Designing a minibinder against ZraR

The target was the bacterial transcriptional regulatory protein ZraR: MRFEGWRLLVIEDDPDGREVLIRIFRHYNIWVNVVKTAEEALEALRQDAYTAIVIDLALPGMDGWTFLSRLRAMHVLTPCFAITAYHSSDVAVKAIRSGFIGYMPKPIEAGAFVRELERVLAPT

The starting binder had this sequence: STAELRLELRHVQRNIDYMKRMLELVRSADPARRGLYAGVDFPEIIRKLEKLKAEFEAELARREAAQ

All structures and binding effects here were computed rather than measured, and they may be mistaken.

1. We begin with F42L in the binder's third helix, where the phenylalanine only grazed the target's P105. The variant ranked far worse. Leucine made no lasting contact with ZraR. So small a loss hardly explains the result; perhaps the ring supported the binder's own fold.

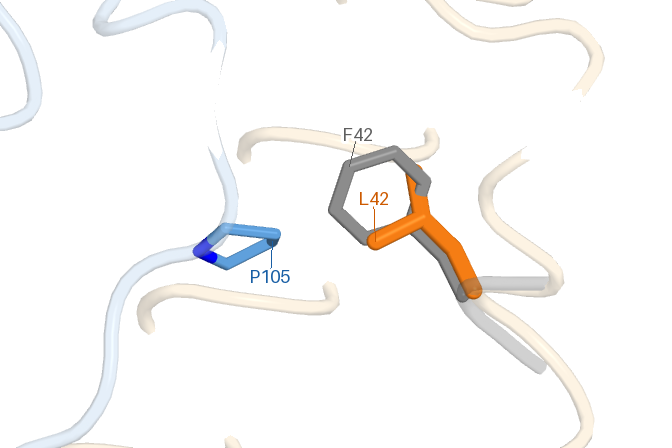
F42L beside target P105, with the old side chain in gray, the new one in orange and target residues in blue. Only one of the repeated predictions is pictured each time, with dashes for its possible hydrogen bonds; a bond that most other predictions lack is treated as absent in the text.

2. This variant paired V12L in the first helix with E44D in the third. V12 had rested on the target's I96, and E44 on its S89. The pair was predicted to be tolerated, with no real gain. Leucine still reached I96 and aspartate hydrogen-bonded to S89, but the binder's N15 lost I96, so the effects may have cancelled.

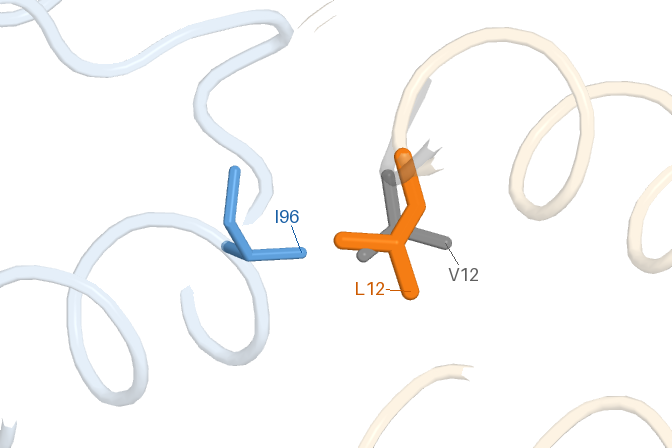
V12L beside target I96.

3. Next, E44D came with R14K, at a first-helix arginine that lay against the target's E116, R119 and V120. The variant ranked about level with the starting design, which stayed in place. Lysine left E116 but kept the other neighbors and hydrogen-bonded to the R119 backbone, while D44 again bonded to S89. Another long, positive side chain seemed an adequate substitute.

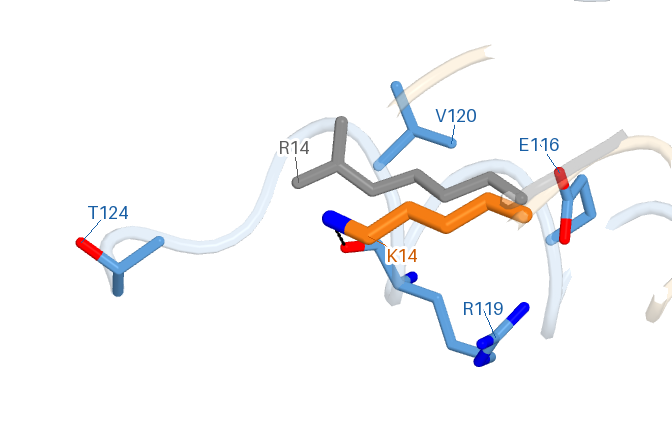
R14K with target E116, R119 and V120.

4. Y37R replaced a second-helix tyrosine that leaned on the target's P107 and hydrogen-bonded to its backbone. This was inferior by the score. Arginine found no steady partner, probably because a flexible chain cannot cover a proline as a flat ring does.

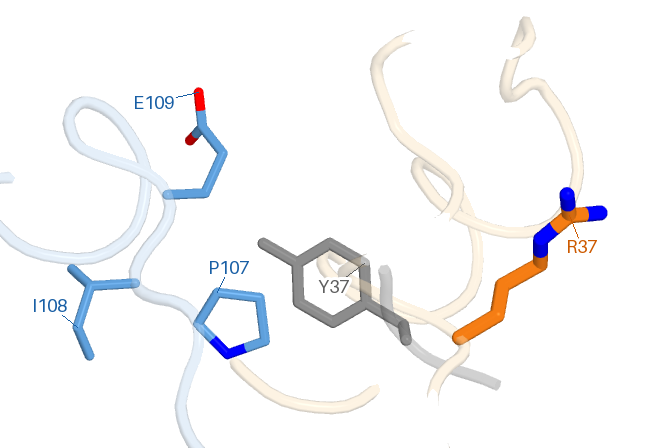
Y37R near target P107, I108 and E109.

5. H11L, N15F and D17W all altered the first helix. H11 had touched the target's I101, and D17 had brushed R119. N15 had sat against I96 and G102, hydrogen-bonding to the Y103 backbone. The combination was predicted to be severely damaging, and the binder could not be placed reliably. Crowding by the new rings is plausible, but no single mutation can be blamed.

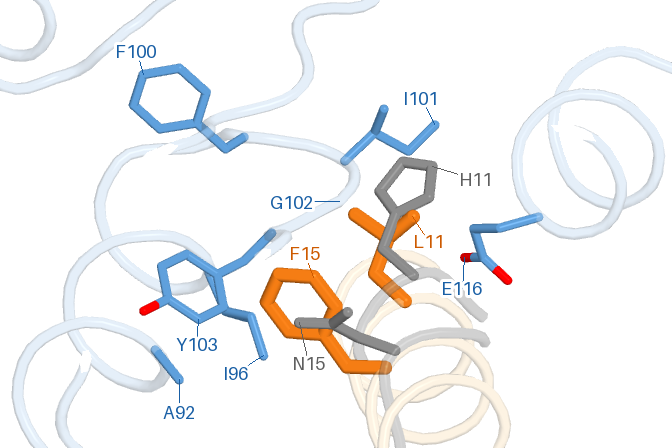
N15F and H11L near target I96, I101, G102 and Y103.

6. L52V changed a third-helix leucine that spanned the target's V93, I96 and R97. It ranked worse. Valine kept V93 and R97 but missed I96, suggesting that this greasy patch needed leucine's reach.

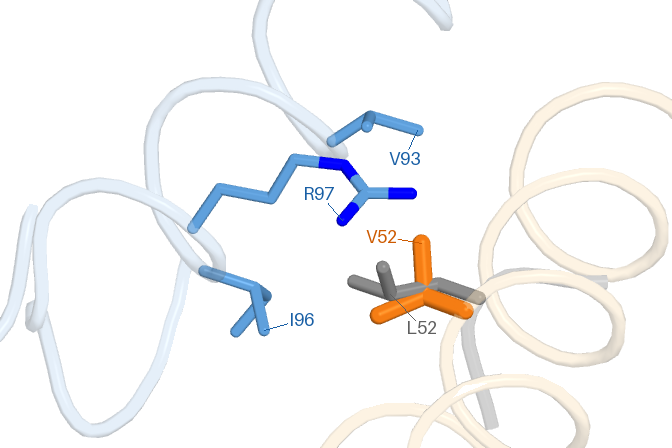
L52V with target V93, I96 and R97.

7. H11R and R14Q changed the binder residues facing I101 and the E116, R119 and V120 cluster, respectively. The variant was inferior by the score. R11 still touched I101, but Q14 held only V120. Losing the positive charge near E116 may have hurt, although bulk at position 11 could also have contributed.

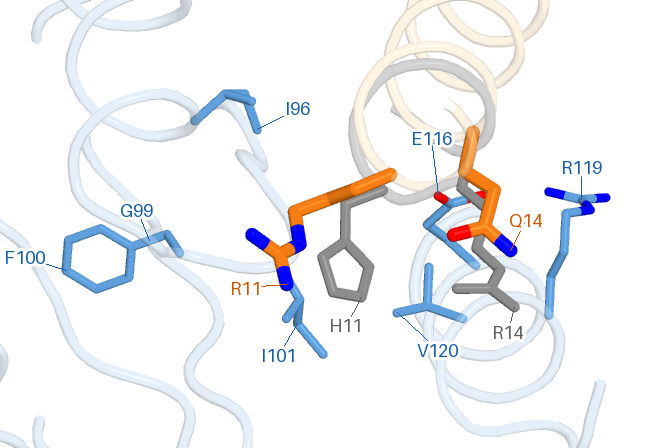
R14Q and H11R near target I101, E116, R119 and V120.

8. L49F replaced the third-helix leucine nestled against the target's A92 and V93. The mutation was predicted to be very damaging. The ring kept both contacts and added I96, but the binder's V12 and N15 lost I96, and N15 also lost G102. The larger side chain probably displaced the first helix from the target.

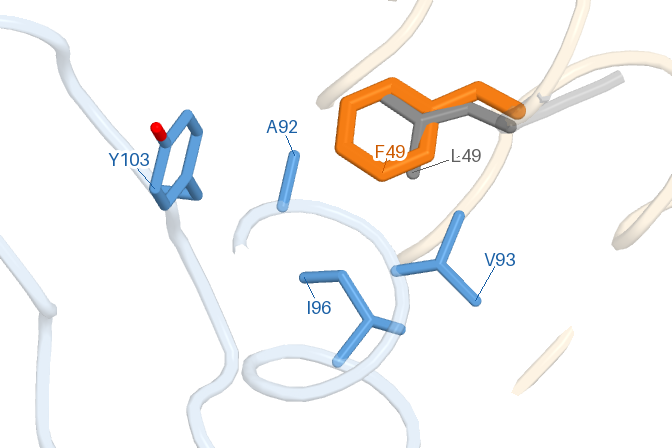
L49F with target A92, V93, I96 and Y103.

9. H11I, at the binder's contact with I101, was combined with L52E, at its contact with V93, I96 and R97. The pair ranked far worse, and no trustworthy binding position emerged. A charge against V93 and I96 was a likely liability, even with R97 nearby, though isoleucine's share is unknown.

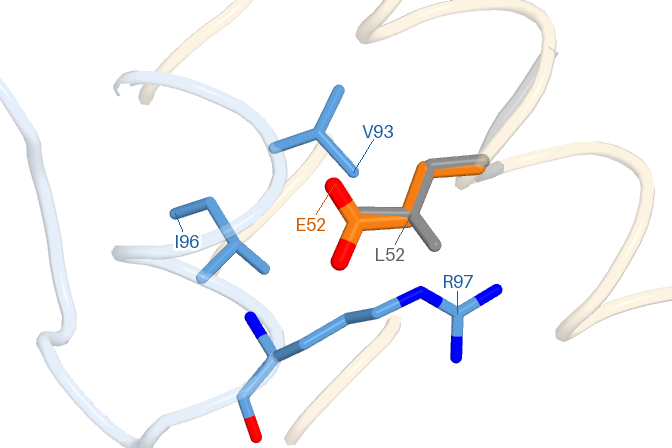
L52E, superimposed on the earlier design, with target V93, I96 and R97.

10. Then came E8R, L49I and L52K. The binder's E8 had no regular partner, while L49 and L52 together covered the target's A92, V93, I96 and R97. This variant was far inferior by the score, and its placement was uncertain. Lysine would bring charge to a greasy patch and might repel R97, but the other mutations could matter too.

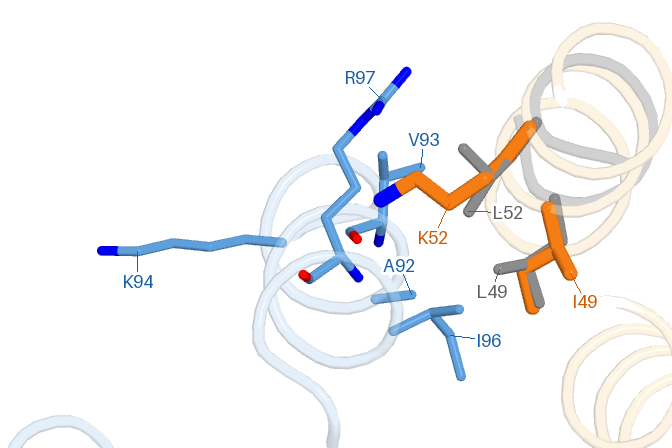
L52K and L49I, superimposed on the earlier design, near target A92, V93, I96 and R97.

11. H11A stood alone, replacing the histidine that touched the target's I101. It was predicted to be advantageous and became the best design so far. Alanine kept I101, while the binder's R14 gained I101 and N15 settled against Y103. A small, helix-friendly residue probably let the helix sit closer. That fits the poor results with leucine, arginine and isoleucine here, although none was tested alone.

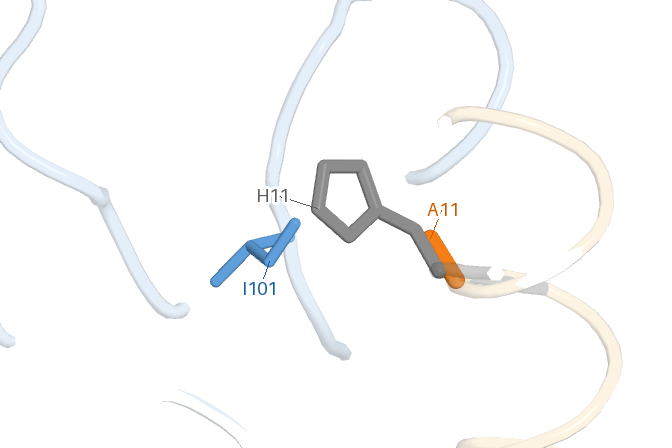
H11A beside target I101.

12. R10F, L36R and E44D, one in each helix, were added to that design. R10 had lacked a steady partner, while L36 and E44 only skimmed the target's P107 and S89. The variant was superior by the score, and all three mutations were carried forward. F10 covered I101 and V120, R36 lay along P107, and D44 hydrogen-bonded to S89. The binder's L7 also reached I101, and R14 traded I101 for a salt bridge with E116. Burying hydrophobic surface under the ring is an appealing explanation, but it was never isolated.

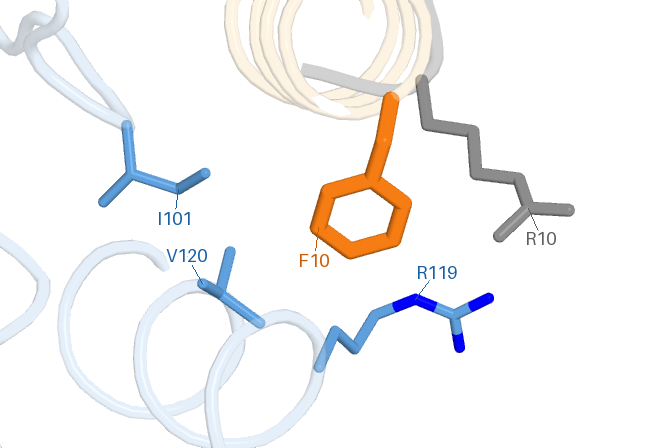
R10F with target I101, R119 and V120.

13. N15T was paired with F56L in the third helix. Both old residues touched the target's I96, and N15 also met Y103 and hydrogen-bonded to its backbone. The pair ranked better, giving a new best design so far. T15 kept only I96, and L56 made no sustained contact. The binder's E8 now formed a salt bridge with R97, while E55 lost its own. Smaller residues may have eased the fit, but the contacts do not readily explain the gain.

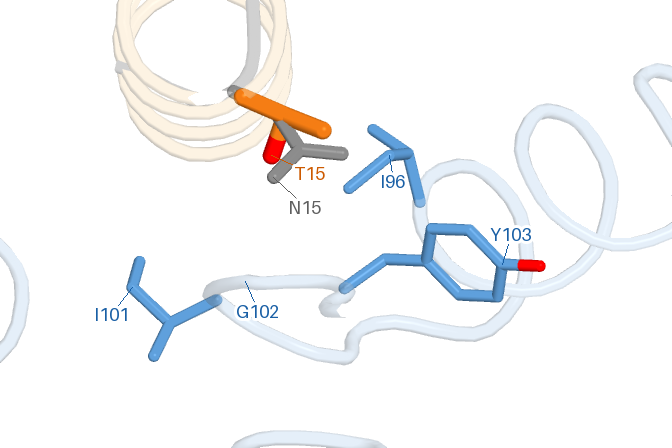
N15T with target I96, I101, G102 and Y103.

14. This variant combined V12Y, D44K and I45T. V12 had by now only grazed the target's I96, D44 hydrogen-bonded to S89, and I45 rested on that serine. The changes were predicted to be neutral and were not kept. Y12 pressed on I96, and T45 stayed on S89 while hydrogen-bonding to H87. However, K44 gave up the bond to S89, and the E8 salt bridge disappeared. Gains and losses apparently balanced.

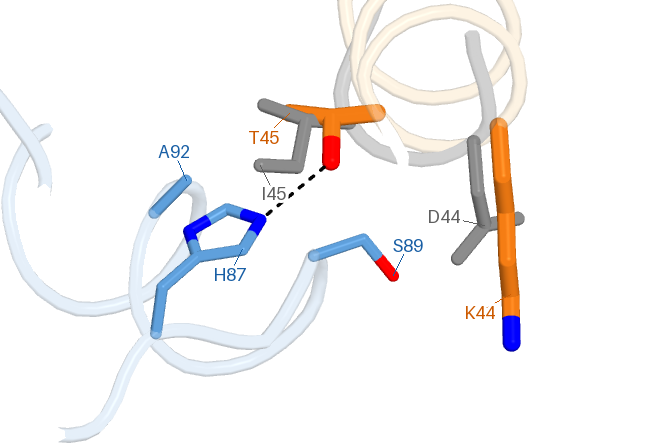
I45T and D44K near target H87, S89 and A92.

15. Y18R and Y37F changed two binder tyrosines. Y18, in the first helix, lay across the target's M104, A112 and E116, while Y37 held P107 and its backbone. The variant ranked far worse than the best design so far, with no dependable arrangement of the complex. Arginine probably suited M104 and A112 poorly, and phenylalanine lacked the hydrogen-bonding hydroxyl; either could have been responsible.

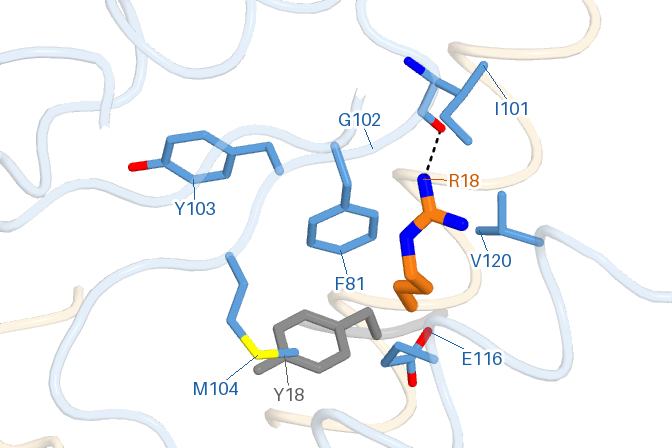
Y18R near target Y103, M104, E116 and V120.

16. L25V shortened a first-helix residue resting on the target's E109. It was equivalent by the score and was not adopted. Valine still touched E109, although the binder's R33 lost its salt bridge to that glutamate. The exact size of this side chain seemed to matter little.

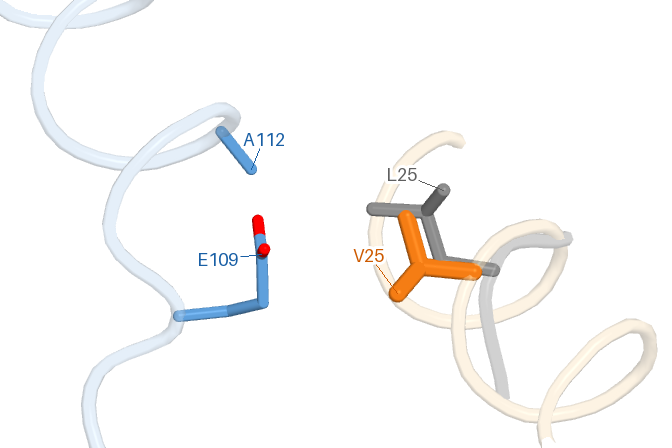
L25V with target E109 and A112.

The best design overall came from variant 13 and carried R10F, H11A, N15T, L36R, E44D and F56L. It ranked far better than the start, and its interface was predicted with confidence.

Its sequence was: STAELRLELFAVQRTIDYMKRMLELVRSADPARRGRYAGVDFPDIIRKLEKLKAELEAELARREAAQ

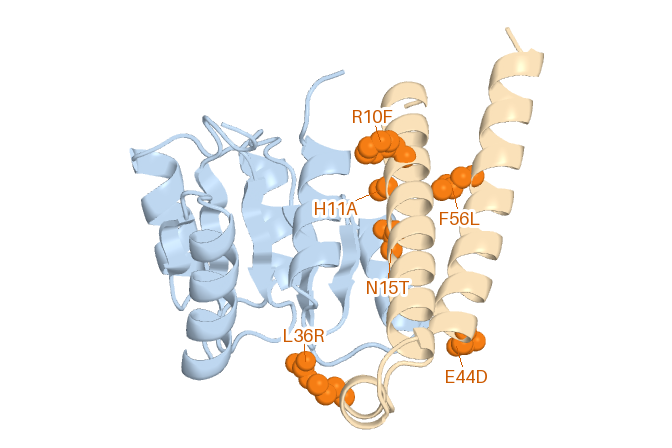
The final complex, with the target in pale blue, the binder in pale orange and the side chains that differ from the start as orange spheres.

So what did ZraR want from a binder? The predictions favored close hydrophobic coverage: leucines at binder positions 49 and 52 over the target's A92, V93, I96 and R97, and a small alanine at 11 against I101. They favored keeping Y37 on P107 and, less directly, Y18 across M104 and A112. F42 also mattered, despite hardly touching the target. Supported only in combination were an aromatic ring at 10 over I101 and V120, threonine at 15, and a long, positive residue at 14 near E116. Positions 12, 25, 44 and 45 appeared more forgiving.

The predictions argued against extra bulk at 49, a shorter side chain at 52 and arginine at 37, and more tentatively against charge at 52 or large residues at 11 and 15. Fit appeared to matter more than added contacts, since a residue that touched more of the target could cost its neighbors their hold.